# Mutating a minibinder against ThiS

The target was the thiamine biosynthesis protein ThiS from Micrococcales.

Target sequence: MESRSAPVPGPGTGASLPEIEVHLFAAVAAALGAERMLLRAGTVDEALGQLRAATDAPGARVLDSCSLLVNSVVCRDRTRALAPGDRVDVLPPFAGG

Starting binder: PNFSKADKEQFRQLIKIYRKQLEEYKKQGNPSKLDSDLRELFIEGAEKFKGIDDEEIRRAIREQL

Co-folded model of the target and the binder:
């Protein structure tokens, strides 16, 4: 009767992922139809997965070429954990090339 | 003539981010702490926007070179 391994239903079980603010630019903003989005994601990779799911194959290809900034610092490690209120900037390659 | 309004806006935002970080480190007497990946992004954008018909952007590039 002691400890149970399963998560017990309780306050906040369905809202454990941090809410983050994603800023989209240029071709990415066009592909997603938005310049700002609120997402619930625990890592950068999870946020990218949600963005890919919200667009089509050309949009997903643009996303794959983007630079990502987390709180104004370039993020290369997409397993990086996110915290509530984090800002993610998604910058596609600049045009002209 | 590949510079859309959206592309200019993206680069203006990058300039803003870059200057803010640089300004902060300069106030601390340590501009070399600027994120090197952010500097690379700025340099890439500056190269792409070289010769653009936009004085604000040209000035921003010139000030950082």
């Amino acid at each position: 009767m002691e400890s149970r391994s399963a998560p017990v239903p309780g306050p906040g079980t369905g809202a454990s992922l941090p809410e983050i603010e994603v800023h989209l630019f240029a071709a990415v903003a066009a592909a997603l139809g938005a310049e700002r989005m609120l997402l619930r994601a625990g890592t950068v990779d999870e946020a990218l997965g949600q963005l890919r799911a919200a667009t089509d194959a050309p949009g997903a290809r643009v996303l794959d070429s983007c630079s990502l900034l987390v709180n104004s610092v370039v993020c290369r490690d997409r397993t990086r954990a996110l915290a509530p209120g984090d800002r993610v900037d998604v910058l596609p390659p600049f045009a002209g090339g | 003539p590949n510079f859309s309004k959206a592309d200019k806006e993206q680069f203006r935002q990058l300039i803003k981010i870059y200057r803010k970080q640089l300004e902060e480190y300069k106030k601390q007497g340590n501009p070399s702490k600027l994120d090197s990946d952010l500097r690379e992004l700025f340099i890439e954008g500056a190269e792409k926007f070289k010769g653009i018909d936009d004085e604000e952007i040209r000035r921003a590039i010139r000030e950082q070179l």

Every structure and binding effect described here was predicted by computer, not measured in a laboratory.

## Trial 1: L41Y

Let's begin in the binder's second helix, where Leu41 rested against the target's Ser67. The mutation made it a tyrosine.

Predicted binding was reduced, and the starting design remained the current lead. The model could not place the mutant on the target with confidence, leaving no contacts to inspect. Perhaps this spot suited leucine's size and nonpolar character better.

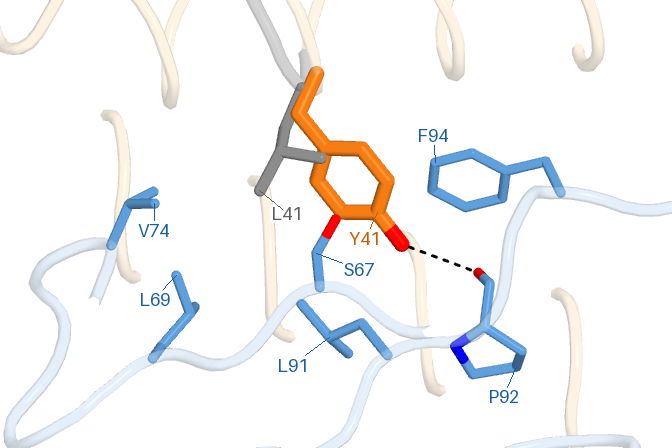
L41Y near the target's Ser67, Leu69 and Val74, with the old side chain in gray, the new one in orange and target residues in blue. Throughout, dashed lines are the polar contacts of just the one model drawn; the text goes by what most predictions agree on, which may be fewer bonds.

## Trial 2: Q10M + L41Q

This time Leu41 became glutamine, while Gln10, in the first helix, became methionine. Gln10 had lain against the target's Phe25, Ala26, Leu91, Pro92 and Phe94, and hydrogen-bonded to the Pro92 backbone.

The pair was less likely to bind, by the model, and was dropped. Again no reliable pose emerged. Methionine cannot replace glutamine's hydrogen bond, but losing the leucine could also explain the result.

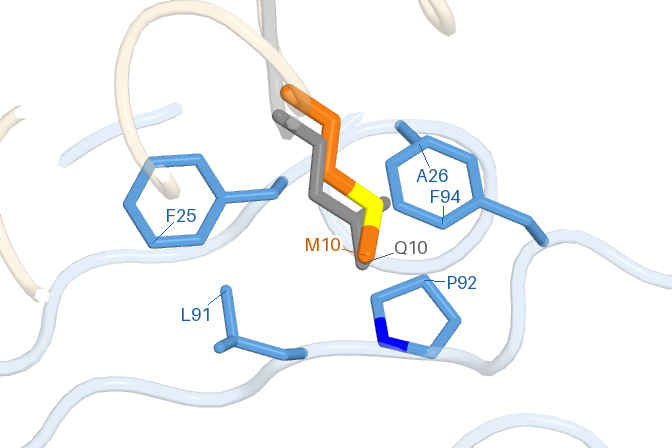
Q10M among the target's Phe25, Ala26, Leu91, Pro92 and Phe94.

## Trial 3: K48L

Farther along the second helix, the binder's Lys48 lay against the target's Phe94 and Gly97. Here it became leucine.

Predicted binding fell, so lysine stayed. The mutant had no dependable pose. Gly97 ends the modelled target chain, and one possibility is that a positive charge was useful near that negatively charged terminus.

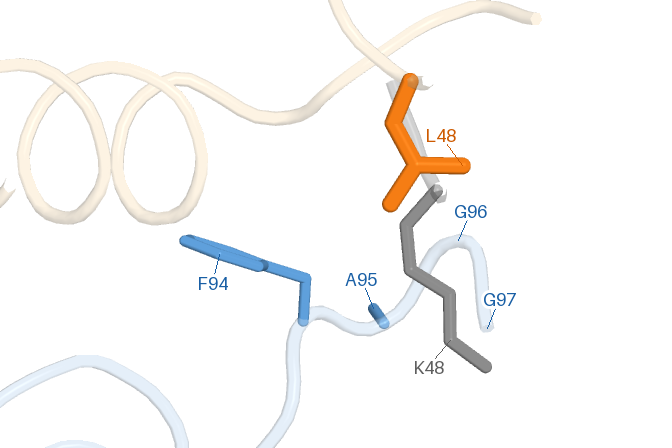
K48L beside the target's Phe94, Ala95, Gly96 and Gly97.

## Trial 4: D7E + Q13H

Now back to the first helix. The binder's Asp7, which only grazed the target's Ala26, Phe94 and Ala95, became glutamate. Gln13, which leaned on the target's Phe25, became histidine.

By the model, this design was more likely to bind, and it became the current lead. Glu7 hydrogen-bonded to the target's Ala95 backbone, plausibly thanks to its longer reach. His13 kept the Phe25 contact and hydrogen-bonded to the target's Arg87 and Asp89, fitting for a ring that can both donate and accept. The binder's Phe3 also met Gly96, while its Leu14 and Ile17 left the target's Phe94 and Leu69, respectively. Either mutation, or both, could have supplied the gain.

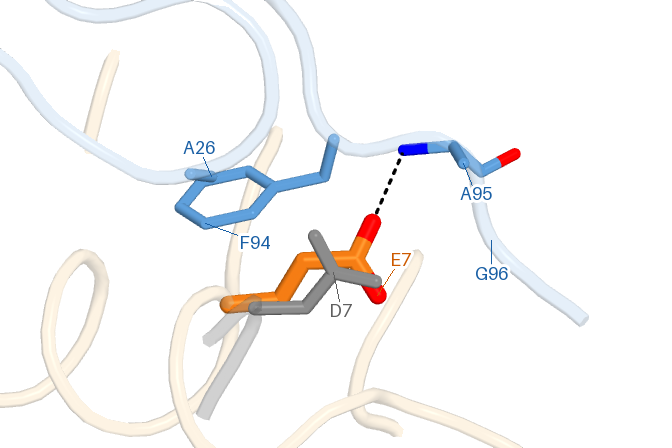
D7E next to the target's Ala26, Phe94, Ala95 and Gly96.

## Trial 5: A6L + E7Q

The binder's Ala6, sitting against the target's Ala26, grew to leucine. Its neighbor Glu7, bonded to the Ala95 backbone, became glutamine.

Together they reduced predicted binding, and neither was kept. Leu6 still touched Ala26, but Gln7 lost the hydrogen bond and merely brushed Phe94. The binder's Phe3 left Gly96, although some packing appeared elsewhere. A neutral amide may have held the target's tail less well than a carboxylate, or the leucine may have crowded the helix.

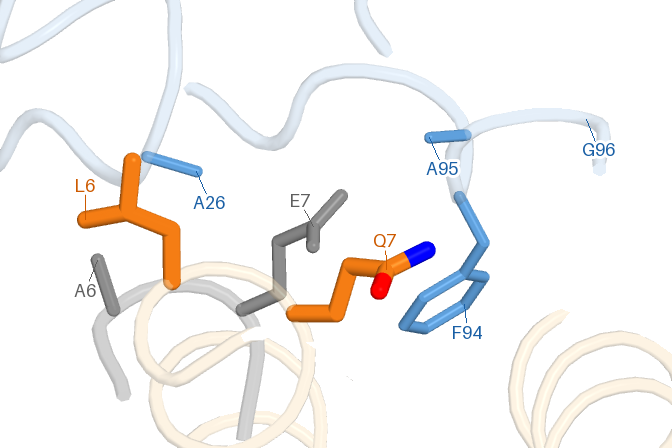
A6L + E7Q with the target's Ala26, Phe94, Ala95 and Gly96.

## Trial 6: D37N + L38E

In the second helix, Asp37 touched the target's Val74 and formed a salt bridge with Arg76, while Leu38 just skimmed Val74. They became asparagine and glutamate.

The model rated this pair less likely to bind, and the current lead stood. Asn37 retained the Val74 contact but offered Arg76 only a hydrogen bond. Glu38 settled against the target's Val73 and Val74 and bonded to the Val74 backbone. Those additions may not have offset losing the salt bridge, or exchanging a greasy side chain for a charged one beside the valines.

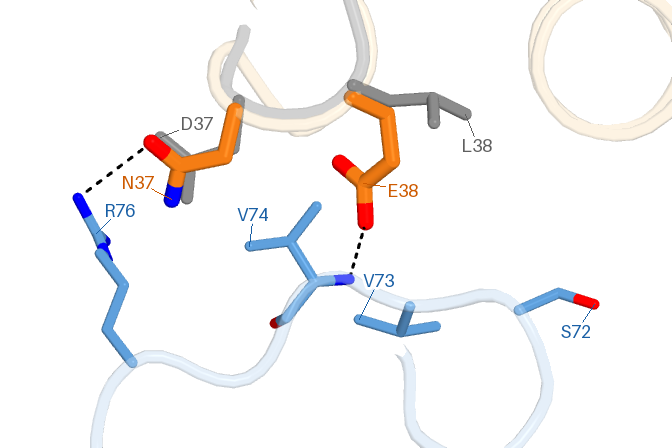
D37N + L38E alongside the target's Ser72, Val73, Val74 and Arg76.

## Trial 7: A6F

Here the binder's Ala6, the partner of the target's Ala26, became phenylalanine.

Predicted binding was reduced, so alanine remained. The ring still met Ala26, and the binder's Leu14 and Ile17 regained their earlier contacts. However, Glu7 lost its bond to the target's Ala95, and Phe3 left Gly96. The tail had loosened in the leucine variant too, suggesting that bulk at position 6 shifted the helix.

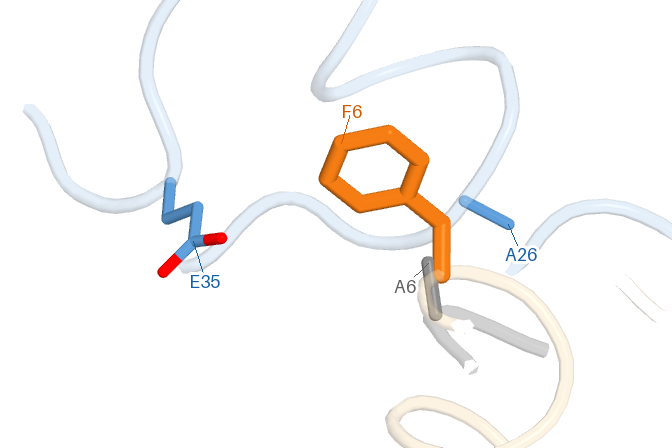
A6F near the target's Ala26 and Glu35.

## Trial 8: G45W

Next, consider the binder's Gly45, in the second helix, which had only glancing contact with the target's Phe94. It became tryptophan.

Predicted binding improved, making this the current lead. Trp45 lay against the target's Leu91 and Phe94, probably covering nonpolar surface that glycine had left open. Replacing glycine may also have steadied the helix. Elsewhere, the binder's Phe3 reached Phe94 and His13 pressed against Asp89, while Phe11 and Leu41 gave up their contacts with the target's Phe94 and Ser67, respectively.

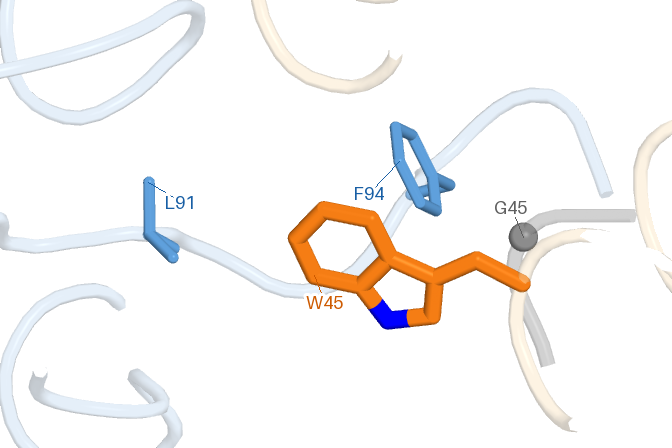
G45W beside the target's Leu91 and Phe94.

## Trial 9: N2S

In the binder's opening loop, Asn2 made faint contact with the target's Gly96. It was shortened to serine.

This left the design less likely to bind, by the model, and it was set aside. Ser2 only brushed the target's Phe94, Gly96 and Gly97. Farther away, the binder's His13 stopped packing against Asp89, and Gln21 lost its hydrogen bond to the target's Ser72 backbone. The local contacts did not explain those losses.

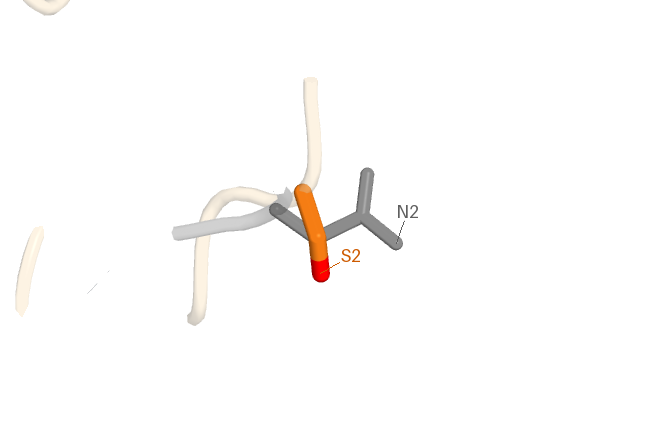
N2S, with no target residue close enough to be drawn.

## Trial 10: K48S

By now the binder's Lys48 only grazed the target's Phe94. This mutation made it serine.

Predicted binding dropped sharply, and lysine was retained. Ser48 lightly touched Phe94 and Gly97, while the binder's Phe3 lost the target's Gly96 and Leu38 lost Val74. Like leucine, serine lacks lysine's length and charge, which may have mattered more than the sparse contact suggested.

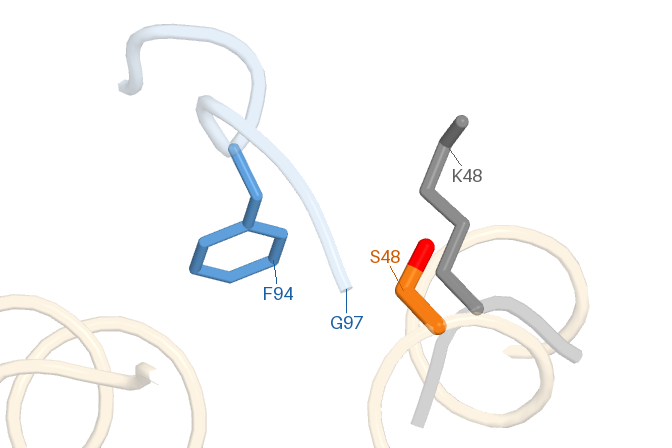
K48S near the target's Phe94 and Gly97.

## Trial 11: D35E + F49M

Asp35, in the loop before the binder's second helix, touched the target's Val73 and hydrogen-bonded to the Val74 backbone. It became glutamate. Phe49, which rested on the target's Phe94, became methionine.

The result was far less likely to bind, by the model, and was discarded. Neither new residue held a steady target contact, and the binder's Phe3 left Gly97. Glutamate may have been too long for the backbone bond, and methionine a poor substitute for an aromatic ring. The trial could not separate these effects.

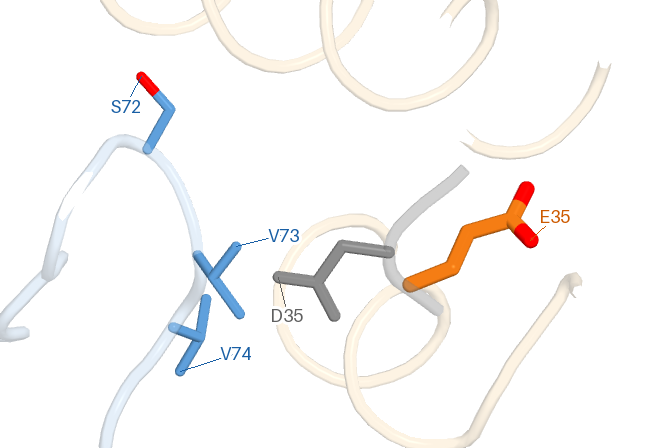
D35E next to the target's Ser72, Val73 and Val74.

## Trial 12: E40M + F49S

The binder's Phe49, still against the target's Phe94, now became serine. Glu40, by then only skimming the target's Arg76, became methionine.

Predicted binding was greatly reduced, so the current lead held. Neither replacement stayed in touch with the target. The binder's Lys48 moved onto Phe94, but Gln10 left it, and Phe3 lost Gly96 and Gly97. Both trials that removed Phe49 had suffered heavily, hinting that its ring mattered, though neither changed it alone.

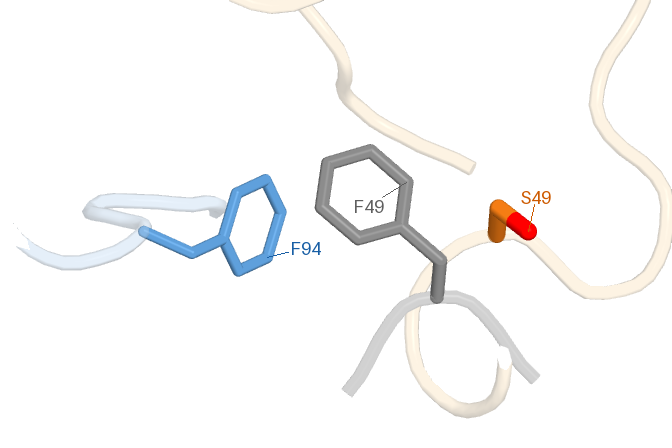
F49S beside the target's Phe94.

## Trial 13: P1G + K48W

The binder's first residue, Pro1, lightly touched the target's Gly97 and became glycine. Lys48, at the edge of the target's Phe94, became tryptophan.

The model judged this design much less likely to bind, and neither mutation survived. Trp48 did lie against Phe94 and Gly96, but Gly1 had no lasting contact and the binder's Phe3 left Gly97. Every replacement of Lys48 had removed its charge, a plausible shared cause, although a floppier chain start could have contributed here.

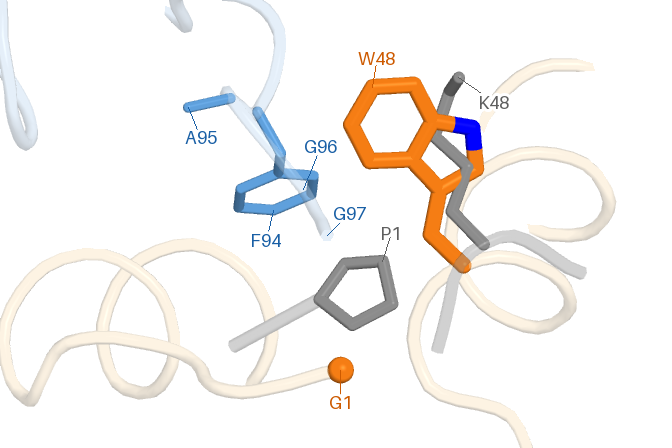
P1G + K48W with the target's Phe94, Ala95, Gly96 and Gly97.

## Trial 14: Q64L

Over in the binder's third helix, Gln64 had no steady contact with the target. It became leucine.

Predicted binding was improved, and this became the current lead. Leu64 made no steady contact either, so the interface offered no explanation. An effect on the binder's own fold was conceivable.

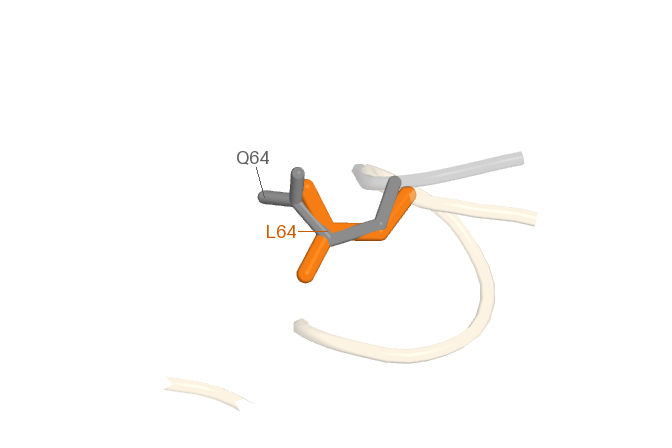
Q64L, with no target residue near enough to appear.

## Trial 15: N2H + Q28T

The binder's Asn2, just brushing the target's Gly96, became histidine. Gln28, in the first helix and without a regular target partner, became threonine.

This pair was more likely to bind, by the model, and took over as the current lead. His2 only grazed Gly96 and Gly97, and Thr28 still had no steady contact. The contacts revealed neither the reason nor which mutation helped.

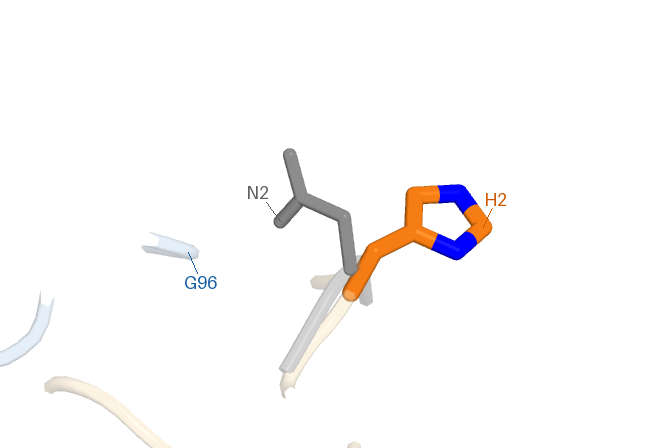
N2H near the target's Gly96.

## Trial 16: L38A

The binder's Leu38 by now nestled against the target's Leu69 and Val74. It was trimmed to alanine.

Predicted binding fell steeply, and leucine stayed. The model found no trustworthy pose. Alanine probably left that nonpolar patch uncovered, and the earlier glutamate variant was also consistent with a need for a sizeable hydrophobic side chain.

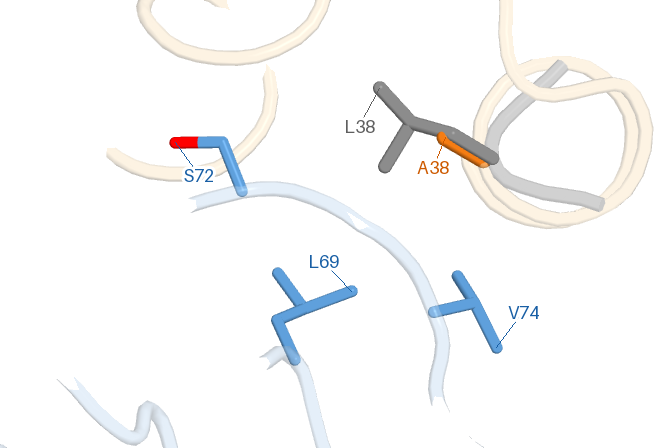
L38A beside the target's Leu69, Ser72 and Val74.

## The overall best design

The best design came from trial 15 and carried N2H + D7E + Q13H + Q28T + G45W + Q64L. By the model, it was far more likely to bind than the starting design, and its interface was predicted with confidence.

Final binder: PHFSKAEKEQFRHLIKIYRKQLEEYKKTGNPSKLDSDLRELFIEWAEKFKGIDDEEIRRAIRELL

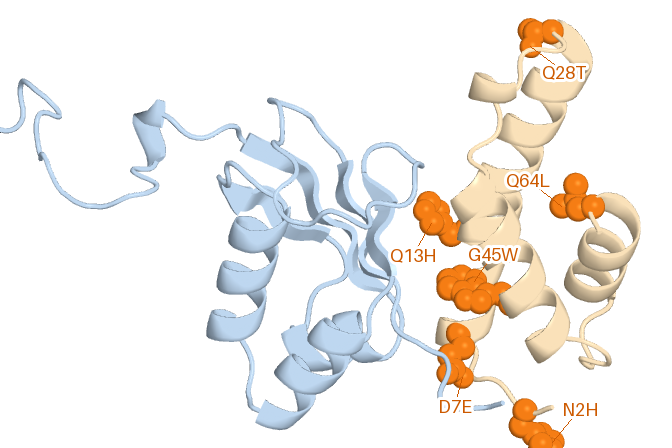
The whole final complex, with the target in pale blue, the binder in pale orange and side chains that differ from the start as orange spheres.

## What ThiS wanted from a binder

So what did the predictions favor? First, they favored aromatic cover around the target's Phe94, supplied by the binder's Phe3, Trp45 and Phe49, with Trp45 also reaching Leu91. At the target's Leu69 and Val74, they favored a substantial nonpolar side chain, the binder's Leu38.

Around these patches, they favored polar groups of suitable reach. The binder's Glu7 bonded to the target's backbone at Ala95 and Gly96, Gln10 at Pro92, Gln21 at Ser72 and Asp35 at Val74. The binder's His13 engaged the target's Phe25, Arg87 and Asp89, and its Asp37 paired with Arg76. Most of these roles were inferred from contacts or paired mutations, and none was tested alone.

Finally, the predictions argued against bulk at binder position 6, opposite the target's Ala26, and against replacing the binder's Leu38, Leu41, Lys48 or, less certainly, Phe49. Keeping Lys48 was favored even when it scarcely touched the target, so a sparse contact was no assurance that a residue could be spared.